The binder covers a mostly helical surface near the N-terminus of a bacterial SnoaL-like domain-containing protein, along with a charged loop from later in the chain. Acidic side chains border a strip of nonpolar ones on this surface.

Target sequence: MTTDEMSAITRLHAELEQNGEYEPLIATLVDEPIFEFHPPGGQLRGGDTLRRFYTRFLREFMPLVEETILIGEWATPDACVHEYQLRLRIDGQLENHQLMGSIYGSEDRIGGERLYGGERLMDLMLGEFKSELVPIEGRTQWAIE

Starting binder, a 63-residue minibinder: SVAELMNIAADMVRNASSVTIEAVEAFKSRLEDAYDEAEEAGDERAKRILKILLASLEPLLSR

Modelled complex:
């Protein structure tokens, strides 16, 4: 992908998440994506796992999100980093969280993500899938040149 | 460019509550023309991306 394409697919992916559009959202991913979560420093791997993850994520996590504010974006032909402020509403209480995501491309689609945030945010995003995390392996290597 | 079309689709998805059916239909027609051009050029990469964009519009058309 070009830098502009990497930026654009990352933005489209984020909007589809926020609007709860499962099928086109899944279509932005490669067949066997890899998502890392930090904390706790594990990964979800593969198309079946990520489909189950996103089904729960759109049904249970995204409805908690009252507002998503894009703070920063940095893109190369290989990857796009998004920095967000998330405002969650849980049991009537507002919670402010910060999330940073590194989204990396694979040809014409998203190959995976590395997500960084607070432990509570990661627990809310993962839900039951926290127990399905496996040790990190098979990381995509990026040339920083 | 395909990047421009992707950004337009993202904007429509973001503004789903305010975008008109007429605007979505016009953009869909533009995507279909771009798909036909990509097919004639043998540009399989552009065809895959354009399919994703068309799929992204379907929820807006079925509201």
């Amino acid at each position: 992908m070009t830098t502009d394409e990497m930026s654009a697919i990352t933005r489209l992916h984020a909007e589809l998440e926020q609007n709860g559009e499962y099928e086109p959202l899944i279509a932005t991913l490669v067949d066997e994506p890899i998502f890392e979560f930090h904390p706790p420093g594990g990964q979800l791997r593969g198309g079946d796992t990520l489909r189950r993850f996103y089904t729960r994520f759109l049904r249970e996590f995204m409805p908690l999100v009252e507002e998503t504010i894009l703070i920063g974006e940095w893109a190369t032909p290989d990857a796009c980093v998004h920095e967000y402020q998330l405002r969650l509403r849980i049991d009537g209480q507002l919670e402010n969280h910060q999330l940073m995501g590194s989204i990396y491309g694979s040809e014409d689609r998203i190959g995976g993500e590395r997500l960084y945030g607070g432990e509570r945010l990661m627990d809310l995003m993962l839900g039951e899938f926290k127990s399905e995390l496996v040790p990190i392996e098979g990381r995509t290597q990026w040339a920083i040149e | 460019s395909v990047a421009e079309l992707m950004n337009i689709a993202a904007d429509m998805v973001r503004n789903a509550s305010s975008v008109t059916i007429e605007a979505v239909e016009a953009f869909k027609s533009r995507l279909e023309d771009a798909y036909d051009e990509a097919e004639e050029a043998g540009d399989e990469r552009a065809k895959r991306i354009l399919k994703i964009l068309l799929a992204s519009l379907e929820p807006l058309l079925s509201r």

Helix 1 of the binder lies along the target from Asp4 to Asn19. Helix 3 reaches the target's Glu5, Glu21, Ala27, Thr28 and Asp108. All structures and binding changes here are computed, and none has been checked by measurement. Each step makes a swap in the template, the best binder so far.

## Step 1: Ala10Lys

In the model, Ala10Lys makes the binder much stickier toward the target. Alanine touches only target Leu12, while lysine lies against Arg11, Leu12 and Glu15. The wider packing probably outweighs both the like charge of Arg11 and the loss of the salt bridge from binder Arg14 to Glu15. Binder Ile52 and Pro59 also gain contacts, with target Arg109 and Pro24 respectively. Lys10 enters the template.

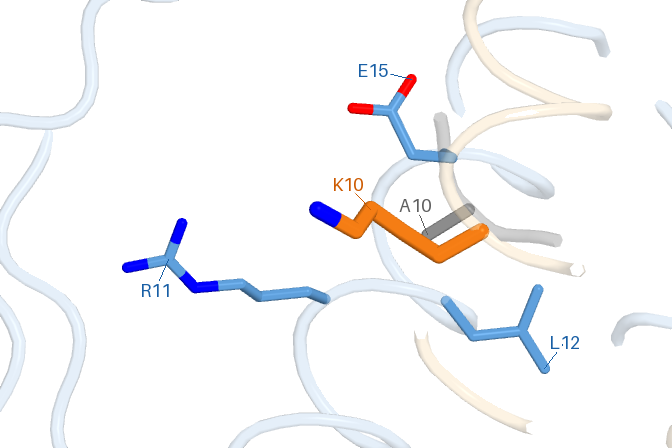
Ala10Lys, with the old side chain in gray, the new one in orange, and target Arg11, Leu12 and Glu15 in blue. These views use one predicted model apiece and draw its polar contacts as dashes; the text goes by what most predictions agree on, which may be fewer bonds.

## Step 2: Val13Tyr

The binder with Val13Tyr is a weaker predicted hit than the template. Valine sits against target Glu15, Leu16 and Asn19, with a backbone hydrogen bond to Asn19. Tyrosine reaches Glu21 but gives up that bond and the Glu15 contact, suggesting that the ring is too bulky to sit as closely. Val13 stays.

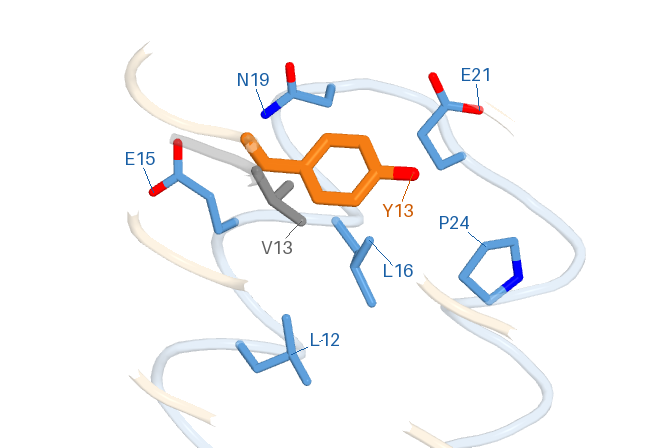
Val13Tyr among target Leu12, Glu15, Leu16, Asn19, Glu21 and Pro24.

## Step 3: Lys10Asn

The swap is Lys10Asn, and the computed hold on the target is looser. Asparagine still meets target Arg11 but loses Leu12 and Glu15, and binder Val13 stops packing against target Leu16 and Asn19. A short amide seems a poor substitute for lysine's long hydrocarbon stem. The template keeps Lys10.

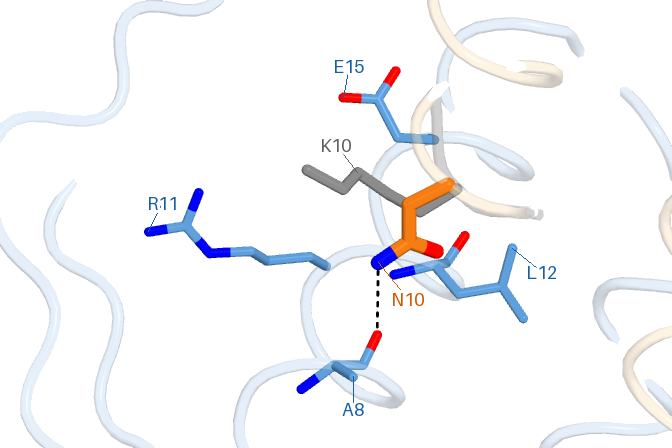
Lys10Asn beside target Ala8, Arg11, Leu12 and Glu15.

## Step 4: Arg45His

Arg45His is predicted to hurt binding. Arginine, on helix 3, forms a salt bridge with target Glu5. Histidine hydrogen-bonds to Glu5 instead and touches Met1 and Asp108, while binder Ile49 loses its contact with Asp108. The new contacts of a mostly neutral ring apparently do not repay the lost charge pair, and the swap is dropped.

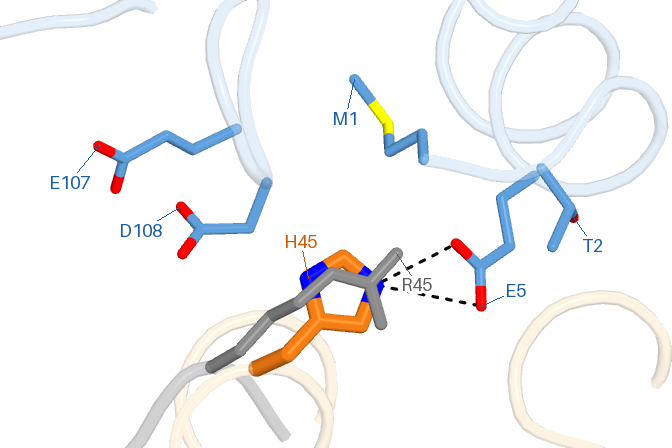
Arg45His with target Met1, Thr2, Glu5, Glu107 and Asp108.

## Step 5: Ser17Lys

With Ser17Lys, the modelled complex seems more tightly bound. Neither side chain makes lasting contact with the target from this binder loop, so the contacts do not explain the gain. Longer-range attraction to the acidic surface is one possibility. Lys17 joins the template.

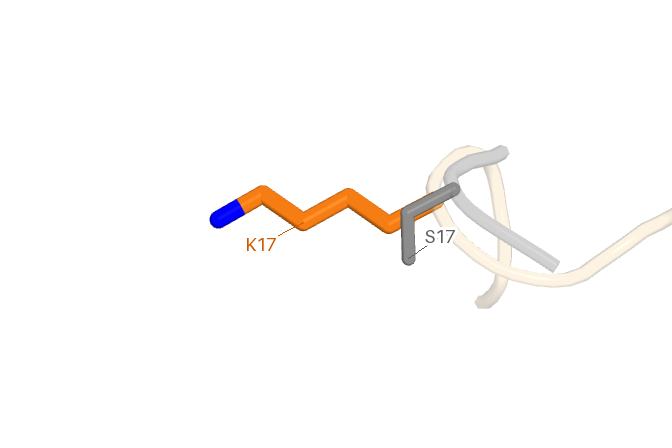
Ser17Lys, with no target residue near enough to draw.

## Step 6: Ala9Ile

Ala9Ile renders the binder far less sticky in the prediction. Both residues only graze target Leu12 from helix 1. Elsewhere, binder Met6 loses contact with target Glu5, and binder Val13 loses its backbone hydrogen bond to Asn19. The larger, branched side chain may be hard to fit into this helix. Ala9 stays.

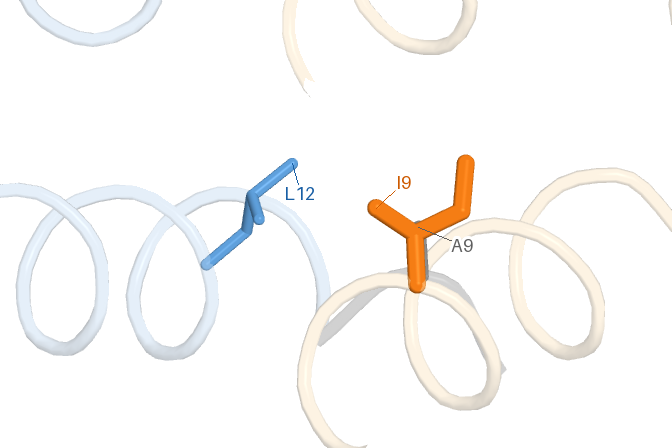
Ala9Ile next to target Leu12.

## Step 7: Arg14Asn

The Arg14Asn binder is computed to be a much weaker hit than the template. Both side chains rest against target Glu15, so the contacts leave the drop unexplained. Losing a positive charge near glutamate may matter, as may asparagine's low preference for helices. The template is unchanged.

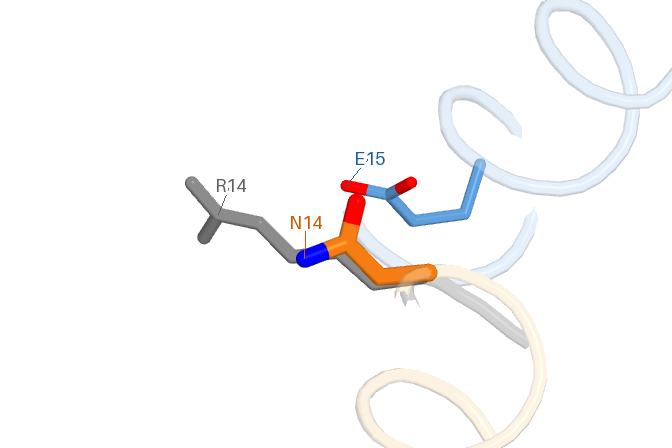
Arg14Asn next to target Glu15.

## Step 8: Arg45Lys

Arg45Lys loosens the binder's predicted hold. Lysine keeps the charge but loses the salt bridge to target Glu5, lying against Met1 instead. Positive charge alone therefore seems insufficient, and arginine's reach and broad guanidinium group are probably what suit this site. Arg45 remains.

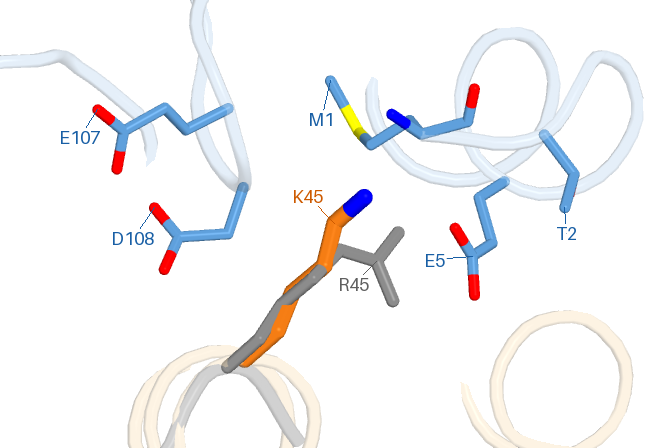
Arg45Lys with target Met1, Thr2, Glu5, Glu107 and Asp108.

## Step 9: Pro59Asn

Pro59Asn hurts binding in the model. Proline, late in helix 3, nestles against target Glu21 and Pro24. Asparagine adds a hydrogen bond to Glu21 but leaves Pro24. Binder Arg48 also loses the salt bridge it has with target Glu107 in the template and comes near the like-charged Arg109, which suggests a shift in how the helix sits. Pro59 is kept.

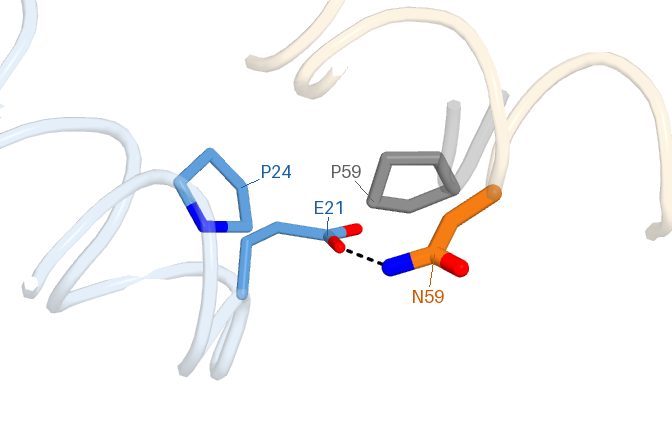
Pro59Asn beside target Glu21 and Pro24.

## Step 10: Arg45Ser

With Arg45Ser, the computed complex seems more loosely bound. Serine hydrogen-bonds to target Asp108, but the salt bridge to Glu5 is gone, as is the one between binder Arg48 and target Glu107. A small hydroxyl group appears unable to make up for these charge pairs. The swap is set aside.

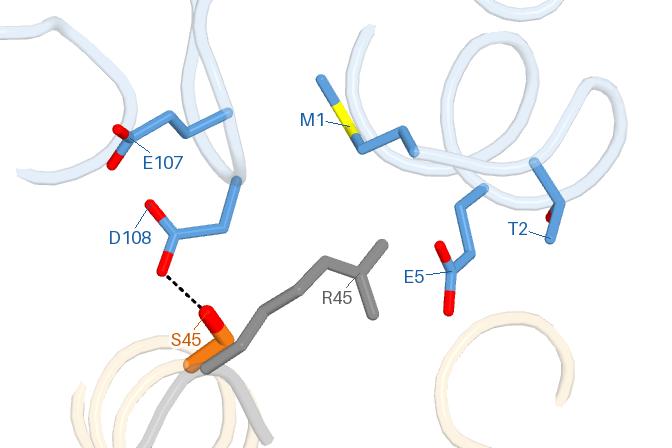
Arg45Ser with target Met1, Thr2, Glu5, Glu107 and Asp108.

## Step 11: Met6Glu

Met6Glu is expected to leave the binder far less sticky. Methionine extends from helix 1 over target Glu5, Ala8 and Ile9. The glutamate variant cannot be placed reliably on the target, so its contacts are unknown. A carboxylate would plausibly be costly on a nonpolar patch beside another acid. Met6 stays.

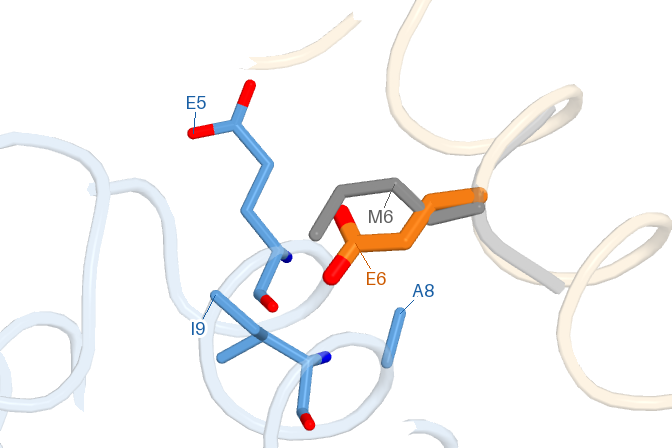
Met6Glu, laid onto the earlier design's pose, with target Glu5, Ala8 and Ile9.

## Step 12: Pro59Leu

The binder with Pro59Leu is a much weaker predicted hit than the template. Leucine touches target Glu21 but, like asparagine, misses Pro24. The salt bridge from binder Arg48 to target Glu107 is lost again, along with the backbone hydrogen bond from binder Val13 to Asn19. Since polar and nonpolar replacements both fall short, proline's compact ring or its effect on the backbone probably matters. The template retains it.

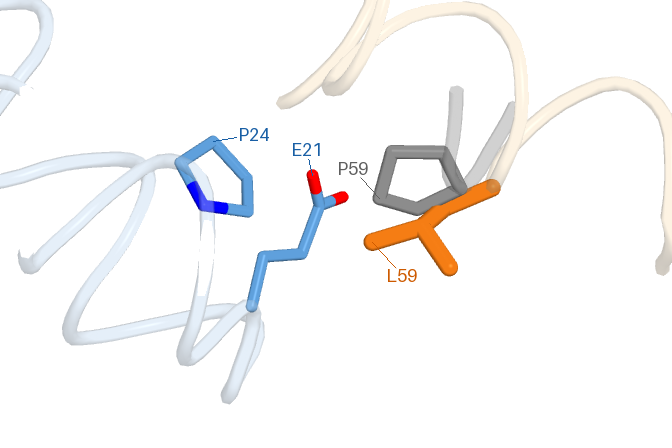
Pro59Leu beside target Glu21 and Pro24.

## Step 13: Arg45Ile

The swap is Arg45Ile, and the modelled hold is far looser. No dependable bound arrangement emerges, so there are no new contacts to read. Isoleucine cannot form arginine's salt bridge to target Glu5, and a nonpolar side chain likely suits these acidic surroundings poorly. Arg45 stays.

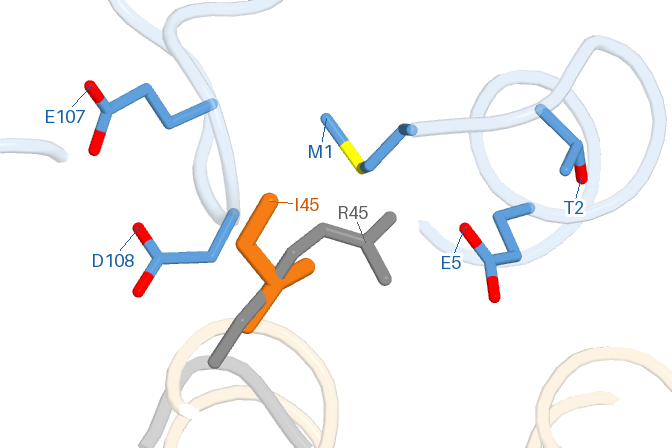
Arg45Ile with target Met1, Thr2, Glu5, Glu107 and Asp108.

## Step 14: Val2Leu

Val2Leu is predicted to help binding. At the start of helix 1, valine and leucine alike only brush target Glu5. Binder Arg45, however, gains a hydrogen bond to the backbone of target Glu107. The benefit may be indirect, through a small adjustment in the binder's own packing. Leu2 goes into the template.

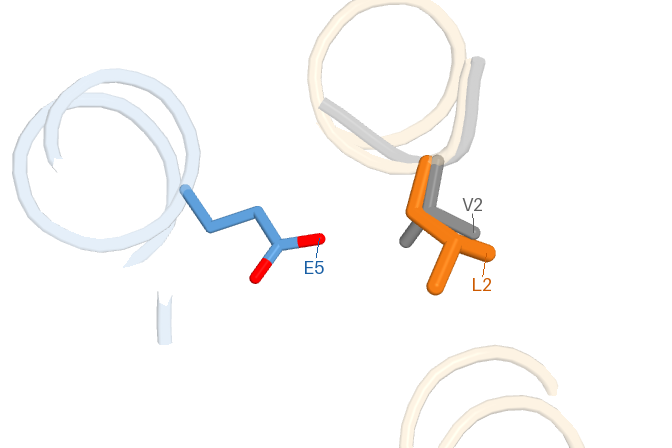
Val2Leu next to target Glu5.

## Step 15: Ala9Ile with Leu2 present

With Ala9Ile on the updated template, the predicted complex seems more loosely bound. Either residue still only skims target Leu12, and no contact change accounts for the result. The penalty is milder than in step 6, but its return suggests that the binder itself accommodates alanine better here. The swap is dropped.

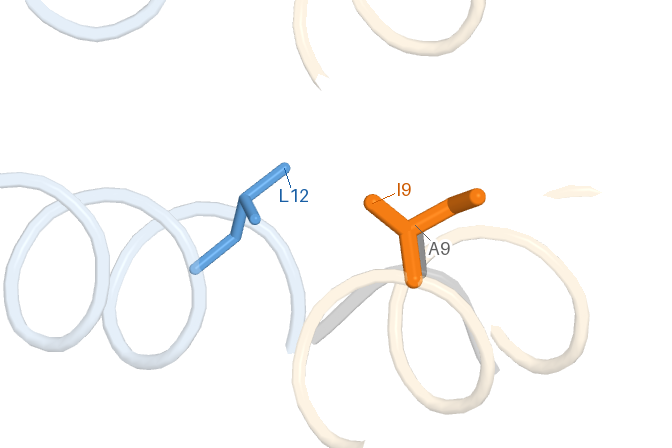
Ala9Ile beside target Leu12.

## Step 16: Arg14Asn with Leu2 present

On this template, Arg14Asn again makes the modelled binder far less sticky. Contact with target Glu15 persists, as in step 7, so charge or helix stability remains a plausible but unproven cause. Arg14 is kept.

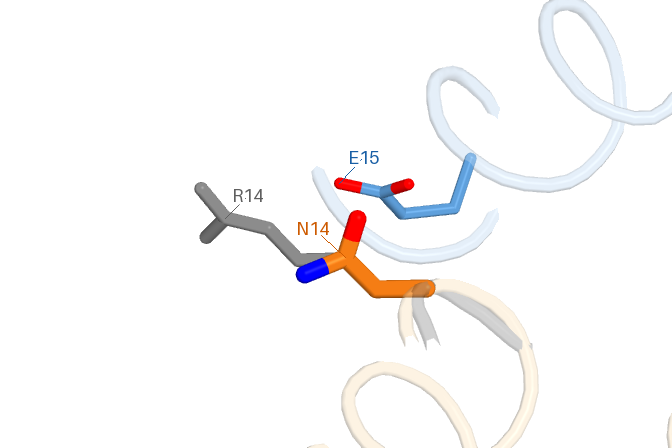
Arg14Asn beside target Glu15.

## The resulting design

The best design carries Val2Leu/Ala10Lys/Ser17Lys. It is predicted to bind far better than the start, and its interface is modelled with confidence.

Final sequence: SLAELMNIAKDMVRNAKSVTIEAVEAFKSRLEDAYDEAEEAGDERAKRILKILLASLEPLLSR

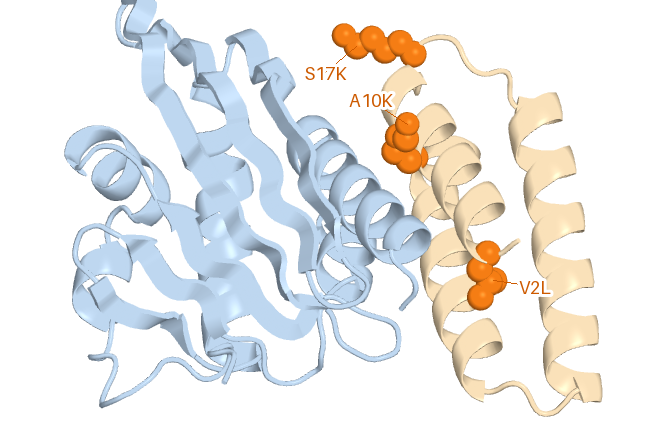
The whole final complex, with the target in pale blue, the binder in pale orange and the side chains of Val2Leu/Ala10Lys/Ser17Lys as orange spheres.

## What this target wants

On binder helix 1, the predictions favor side chains that lay hydrocarbon along the target's nonpolar strip: Met6 over Ala8 and Ile9, the long Lys10 across Leu12 and its neighbors Arg11 and Glu15, and the compact Val13 by Leu16 and Asn19. They also favor keeping binder Arg14 beside target Glu15.

On helix 3, they favor arginines facing acids, with Arg45 bridging to target Glu5, and a proline at 59 against target Glu21 and Pro24. Binder Arg48 pairs with target Glu107 and Asp108, and binder Ile49 and Ile52 rest on the same loop, though no swap tests these positions. At the binder's margins, Leu2 and Lys17 improve predicted binding with little or no direct contact.

The predictions disfavor an acid at binder position 6, branched bulk at 9, a short amide at 10 or 14, a large ring at 13, and every tested replacement of Pro59 or Arg45, even one that keeps the arginine's charge.